Minibinder design against hydrophobic surface binding protein A domain-containing protein

The binder covered a mostly helical surface of the target, a hydrophobic surface binding protein A domain-containing protein from Purpureocillium. That surface ran from aromatic and aliphatic side chains, through glutamines and asparagines, to lysines and arginines. All structures and outcomes here were computed by a predictive model, and none was confirmed experimentally.

Target sequence: MRITLGVFLLAGKVAVADLHTVLALKHIMESTVAYHKSLSEYDGSYAGGISLWRKSASLLKTLKAEASHANASLHERLTPEEDEQLEQEGLDVALSLAREVQAAVDTAISKKPLMEGVPLLGRQIALQYFNNMHKTASHLGSLFGPKVSQKRSEQGQKLIQQVDDEFKRGLQAFRNELPT

Starting 64-residue binder: SDERRRELELEGRDLAESREAIEEPEAHAGEGDRETIDFAKNLLAESERDLREDVRAYLAEVAQ

Backbone model:
Amino acid sequence: MRITLGVFLLAGKVAVADLHTVLALKHIMESTVAYHKSLSEYDGSYAGGISLWRKSASLLKTLKAEASHANASLHERLTPEEDEQLEQEGLDVALSLAREVQAAVDTAISKKPLMEGVPLLGRQIALQYFNNMHKTASHLGSLFGPKVSQKRSEQGQKLIQQVDDEFKRGLQAFRNELPT
Amino acid sequence: SDERRRELELEGRDLAESREAIEEPEAHAGEGDRETIDFAKNLLAESERDLREDVRAYLAEVAQ
């Protein structure tokens, strides 16, 4: 039984998303939903543009903070059933987040003409935020991906790739390289 | 990898475009535009610093 226990603890260690990761994903999801709402309400006005950019800075700060916390997070001791439930909850949030990112990128592209009409750098500022969010999201994916169990690893990697593809789509659009 | 190098090169182009784009408005800015220019300059400076660090890290990895 000691060999079985040792294998069980090792498998548990490599197989789980921790509570900190689930809370991080929920915080990112809430911040993304809030930002997407602000983006949807953006009307192309000068004051609205400044407000949107400040909210972009806030979202990026949230992403960077969660990347820092995830790198330092510790796995809490949980039963196998608690680990399974927490991993499923984390992947459910990640799926919702990937869908929200897709919708937010669609909205951003639809607002591109309004952003280009903002005097003094509207498109360039958006492009910089896309670059910065893409890099930070890629870093988060590299931190969260290895925490996914082997049996859900393909699902986890698919979600990470979906988010990466959406950021690339936004970047291509704002570089004027994507027909829209 | 080639994908990583390509991404860094594309970001470098974006930052160079942004740097060029900010120079004309900065030379002609009125007081009402200063807040937008300062915001853009701070974001650009942070992004340029981050890219230099990313390039440095990439080159270190390739050298191994």

Substitutions were made in the binder, always on the best design so far, called the template.

Design 1 combined Glu17→Met, Ala21→Asp and Leu43→Phe, and was predicted to impair binding. In binder helix 1, Met17 gave up a salt bridge to target Arg123, and Asp21 lost alanine's packing against target Gln124. In helix 2, Phe43 kept target Gln128 but traded Tyr129 for Leu60 and Asn132.

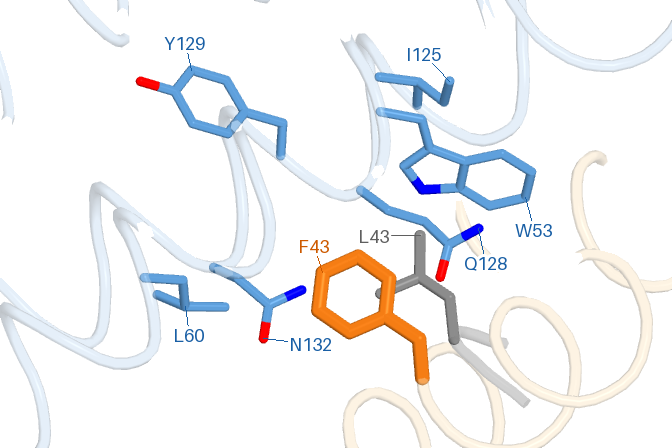
Leu43→Phe, old side chain gray and new orange, with target residues including Leu60, Gln128 and Tyr129 in blue. These views use one predicted model apiece and draw its polar contacts as dashes; the text goes by what most predictions agree on, which may be fewer bonds.

Design 2, with Glu11→Trp and Ser18→Phe, was expected to enhance affinity and became the template. Trp11 lost a salt bridge to target Lys135 but still lay against it, and hydrogen-bonded to target Gln128. Phe18 exchanged serine's hydrogen bond for broader packing across target Gln124, Ile125 and Gln128. The rings probably helped by burying more surface.

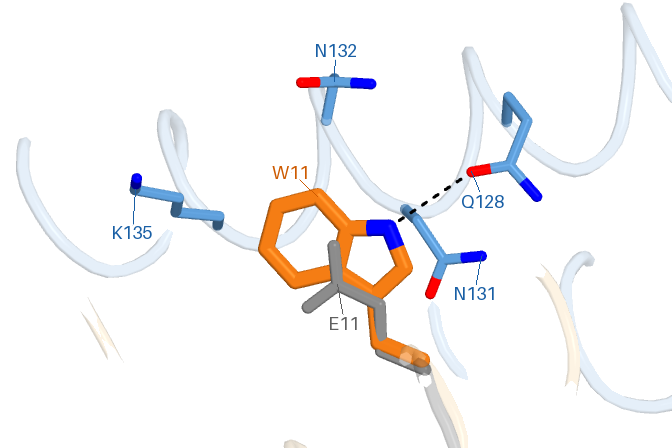
Glu11→Trp beside target Gln128, Asn131 and Lys135.

In design 3, Asp14→Val, Leu15→Phe, Glu17→Leu and Glu35→Leu greatly reduced predicted binding. No reliable complex emerged. Asp14 and Glu17 had formed salt bridges with target Arg175 and Arg123, which hydrophobic replacements could not supply.

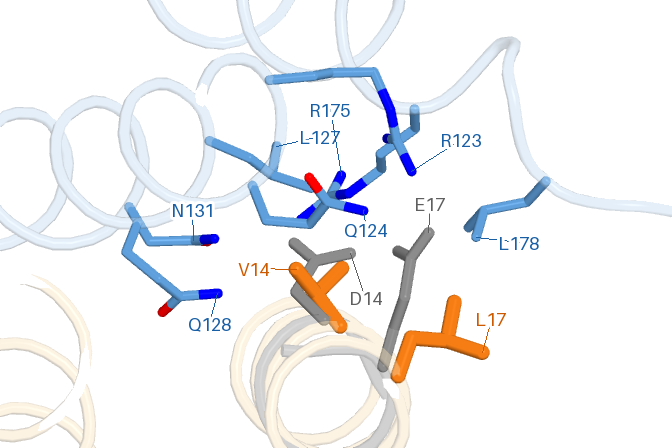
Asp14→Val and Glu17→Leu overlaid on the template pose, near target Arg123, Asn131 and Arg175.

Design 4 carried Glu3→Gln and Leu43→Gly and was inferior by the score. Gln3 lost the salt bridge to target Lys168. Gly43 made a backbone hydrogen bond to target Gln128 but had no side chain to cover target Ile125 and Tyr129; glycine may also have loosened the helix.

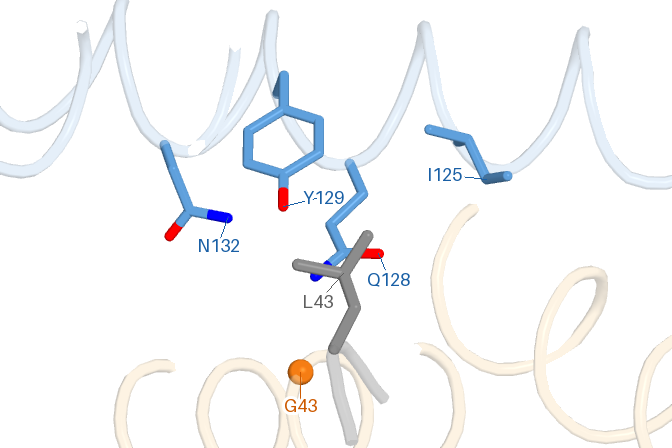
Leu43→Gly opposite target Ile125, Gln128 and Tyr129.

Leu10→Tyr and Phe18→Tyr, in design 5, were predicted to be damaging. Both tyrosines kept their predecessors' partners, although binder Gly32 lost a backbone hydrogen bond to target Tyr46. The contacts offered no clear explanation.

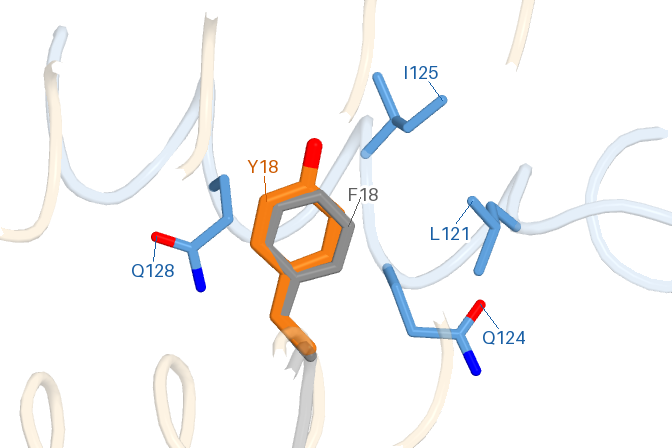
Phe18→Tyr among target Gln124, Ile125 and Gln128.

Design 6 paired Leu10→Trp with Asp14→Val and was expected to reduce affinity sharply. Trp10 added packing against target Leu127, but Val14 lost both the salt bridge to target Arg175 and the hydrogen bond to target Asn131. Salt bridges to target Lys168 also disappeared. Added bulk apparently could not replace this polar network.

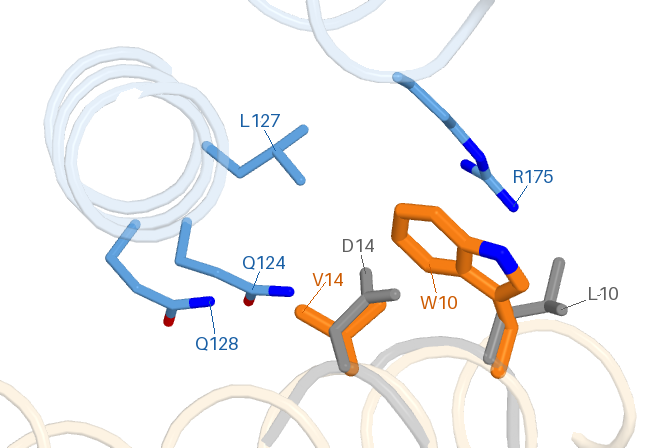
Asp14→Val and Leu10→Trp near target Leu127 and Arg175, with the old binder overlaid on the new pose.

With Asp33→Asn, Phe39→Met and Ala40→Leu, design 7 was far inferior by the score. The binder shifted, and Met39 met target Ile50 instead of Trp53 and Tyr129. Leu40 gained hydrophobic contacts, including target Trp53, but its bulk may have displaced the helix.

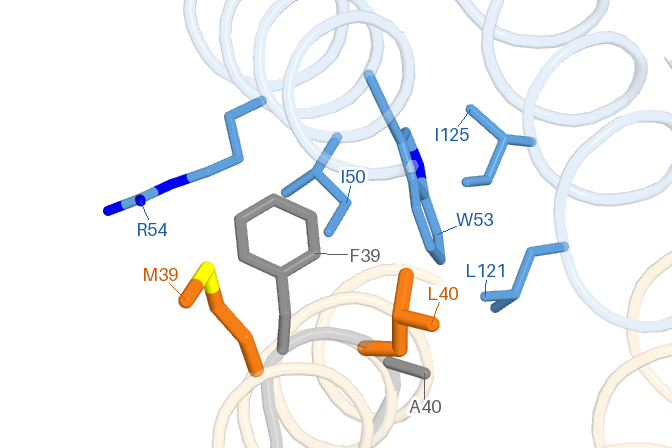
Phe39→Met and Ala40→Leu near target Ile50, Trp53 and Ile125, with the old binder overlaid on the new pose.

Design 8 introduced Phe18→Ser, His28→Leu and Leu43→Lys, and predicted binding was greatly reduced. The binder could not be placed with confidence. Phe18 and Leu43 had both covered target Ile125, which a small polar residue and a charged one probably suited poorly.

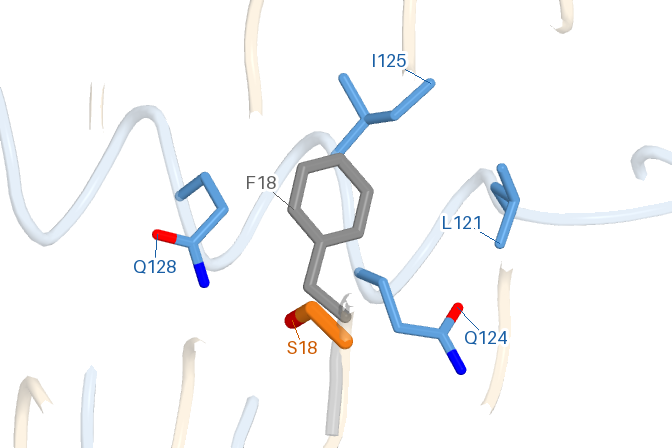
Phe18→Ser overlaid on the template pose, near target Gln124, Ile125 and Gln128.

Glu7→Lys, Trp11→His and Leu43→Ile were predicted to impair binding severely in design 9. Its pose was uncertain, but Lys7 would have faced a like charge in target Lys168, histidine offered less surface than tryptophan, and isoleucine's branching may have fitted the leucine site poorly.

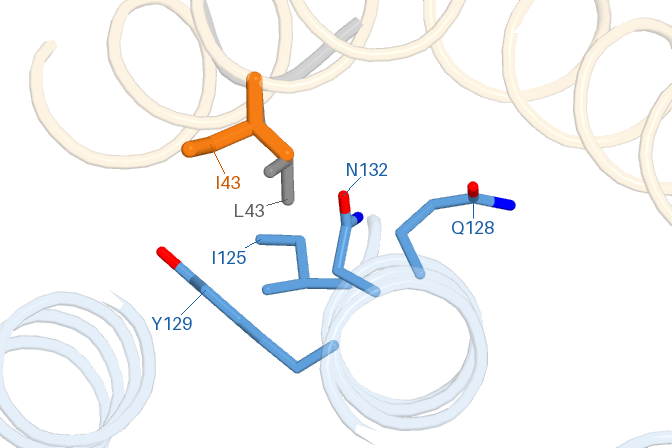
Leu43→Ile overlaid on the template pose, near target Ile125, Gln128 and Tyr129.

Design 10 contained Glu7→Gln, Asp14→Phe, Asp33→Lys and Ala40→Glu, a set predicted to be highly damaging. No dependable arrangement was found. Phe14 could not reproduce aspartate's polar bonds, and Glu40 would have brought a charge beside hydrophobic target Leu121 and Ile125.

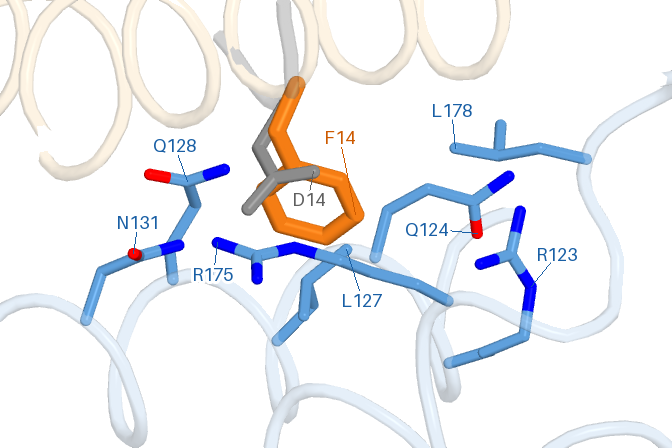
Asp14→Phe overlaid on the template pose, near target Leu127, Asn131 and Arg175.

Design 11, with Phe18→Leu, Arg34→Ser, Glu35→Ile and Asp50→Gln, was much inferior by the score. The binder moved, taking Leu18 from the target helix bearing Gln124 to target Trp53 and Arg54. Neutral Gln50 lost the salt bridge to target Lys64. Either loss may have let the binder slide.

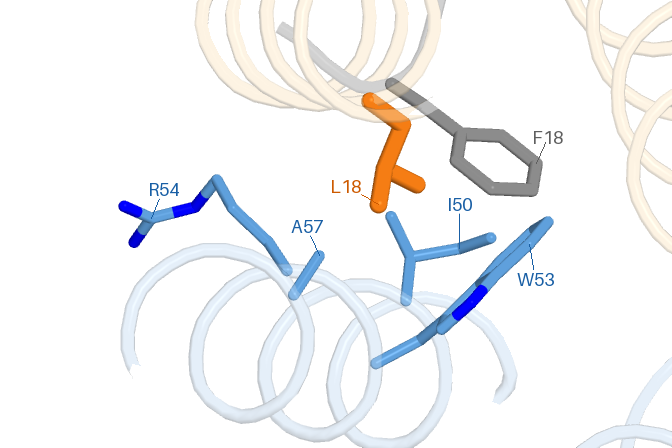
Phe18→Leu near target Trp53 and Arg54, with the old binder overlaid on the new pose.

In design 12, Asp14→Glu, Phe18→Leu, Gly32→Ala and Leu43→Asn were expected to reduce affinity. Glu14 preserved the bonds to target Asn131 and Arg175, but the pose changed. Leu18 and Asn43 both left target Ile125 and met target Trp53, suggesting that disturbed packing was the larger problem.

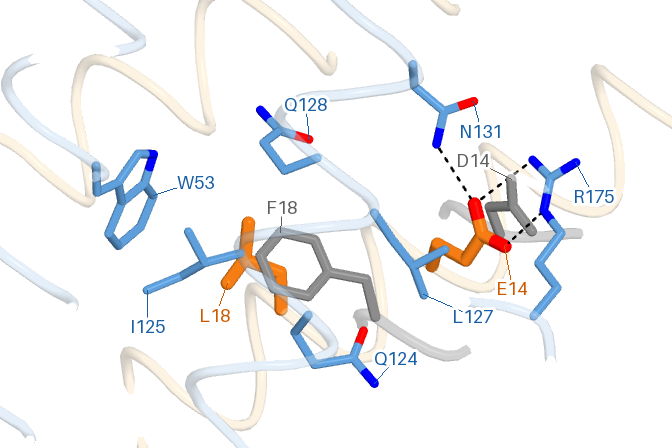
Asp14→Glu and Phe18→Leu with target Trp53, Ile125, Asn131 and Arg175.

His28→Thr, Asp33→Met, Asn42→Asp and Asp54→Ser left predicted binding essentially unchanged in design 13, and were not kept. Met33 picked up target Leu120 as Thr28 released it, and position 42 still had no steady partner. Ser54 lost a salt bridge to target Lys135, which was perhaps dispensable or compensated for.

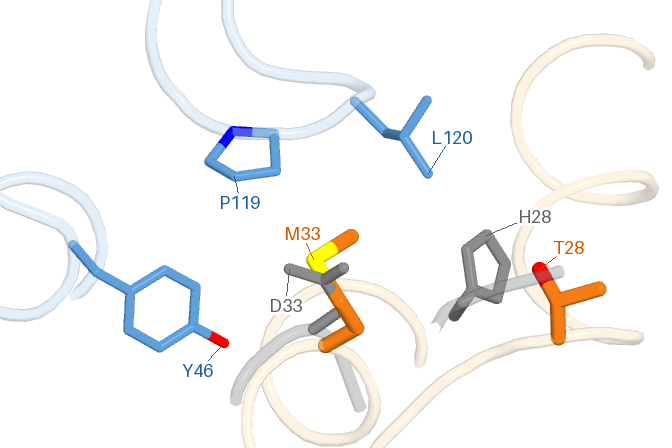
Asp33→Met and His28→Thr near target Tyr46, Pro119 and Leu120.

Design 14 combined Glu7→Asn, Leu10→Glu, Gly32→Asn and Ala40→Val, was predicted to improve binding, and became the template. Glu10 formed a salt bridge with target Arg175, where leucine had only packed. This plausibly outweighed the lost bonds from positions 7 and 32 to target Lys168 and Tyr46. Val40 only grazed target Leu120, Leu121 and Ile125.

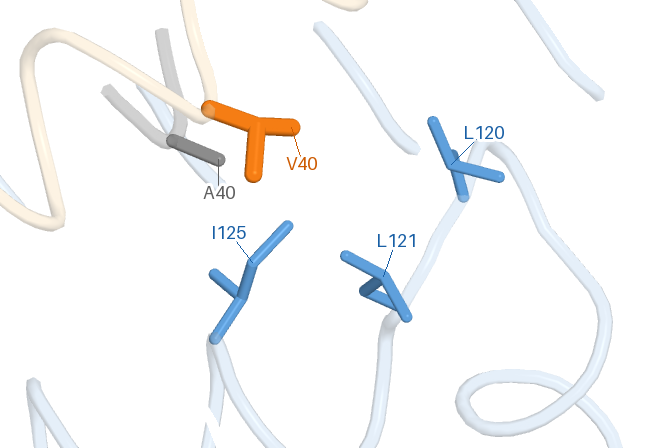
Ala40→Val beside target Leu120, Leu121 and Ile125.

With Pro25→Ala, Thr36→Leu and Asp50→Glu, design 15 was superior by the score and replaced the template. Ala25 rested against target Leu121 rather than Leu120. Leu36 traded threonine's hydrogen bond and loop contacts for packing against target Tyr46 and Ile50. The longer Glu50 kept target Lys64 and Asn132 while adding a salt bridge to target Lys135. Any of these could have contributed.

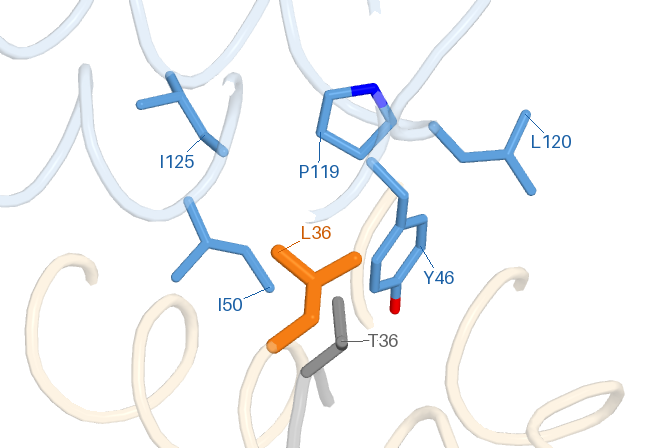
Thr36→Leu near target Tyr46, Ile50 and Leu120.

Trp11→Ser and Ser47→Ile, in design 16, were expected to reduce affinity greatly. The modelled placement was unreliable. Serine removed the ring that had spanned target Asn131, Asn132 and Lys135, and Ile47 may have crowded target Gln128.

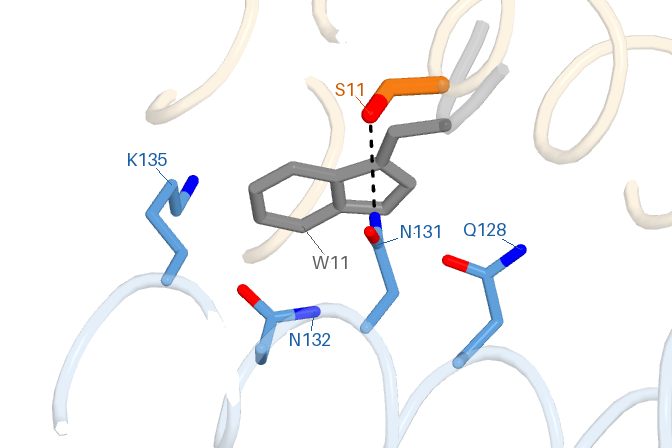
Trp11→Ser with target Gln128, Asn131, Asn132 and Lys135.

Design 17 carried Phe18→Leu, Asn32→Val and Phe39→Glu, and was predicted to be strongly damaging. The binder shifted, with Leu18 again exchanging target Ile125 for Trp53. Val32 packed against target Tyr46 and Glu39 paired with target Arg54, apparently too little to offset losses that included Phe39's contacts with target Trp53 and Tyr129.

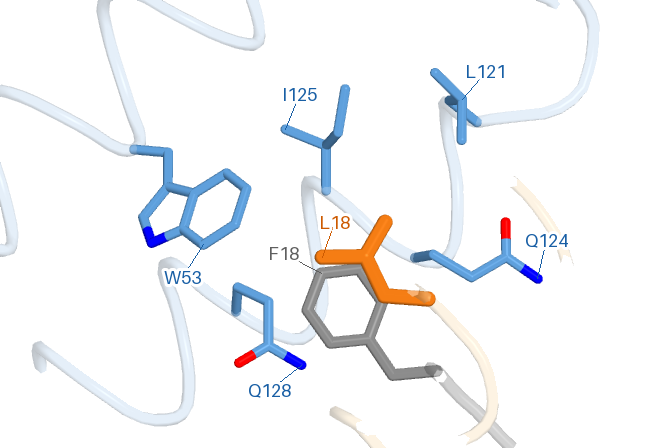
Phe18→Leu among target Trp53, Gln124, Ile125 and Gln128.

Design 15 was the best overall, far superior to the start by the score, with a confidently predicted interface. It accumulated Glu7→Asn, Leu10→Glu, Glu11→Trp, Ser18→Phe, Pro25→Ala, Gly32→Asn, Thr36→Leu, Ala40→Val and Asp50→Glu.

Final sequence: SDERRRNLEEWGRDLAEFREAIEEAEAHAGENDRELIDFVKNLLAESERELREDVRAYLAEVAQ

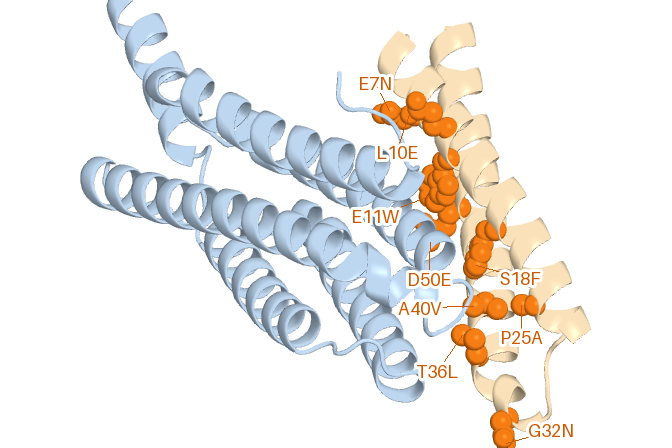
The final complex, with the target pale blue, the binder pale orange and side chains that differ from the start as orange spheres.

Because substitutions always came in groups, individual preferences remained inferences. The predictions favored aromatic binder residues at the center: Trp11 over target Asn131 and Lys135, Phe18 over target Gln124, Ile125 and Gln128, and Phe39 against target Trp53 and Tyr129. Aliphatic Leu36, Val40 and Leu43 completed the binder's hydrophobic face. Around it, the predictions favored acids facing the target's basic residues: Glu10 and Asp14 at Arg175, Glu17 at Arg123, Glu3 at Lys168, and Glu50 between Lys64 and Lys135. They disfavored hydrophobic residues at binder positions 14 and 17, smaller side chains at 11, 18 and 39, a bulky or charged residue at 40, and every tested replacement of Leu43.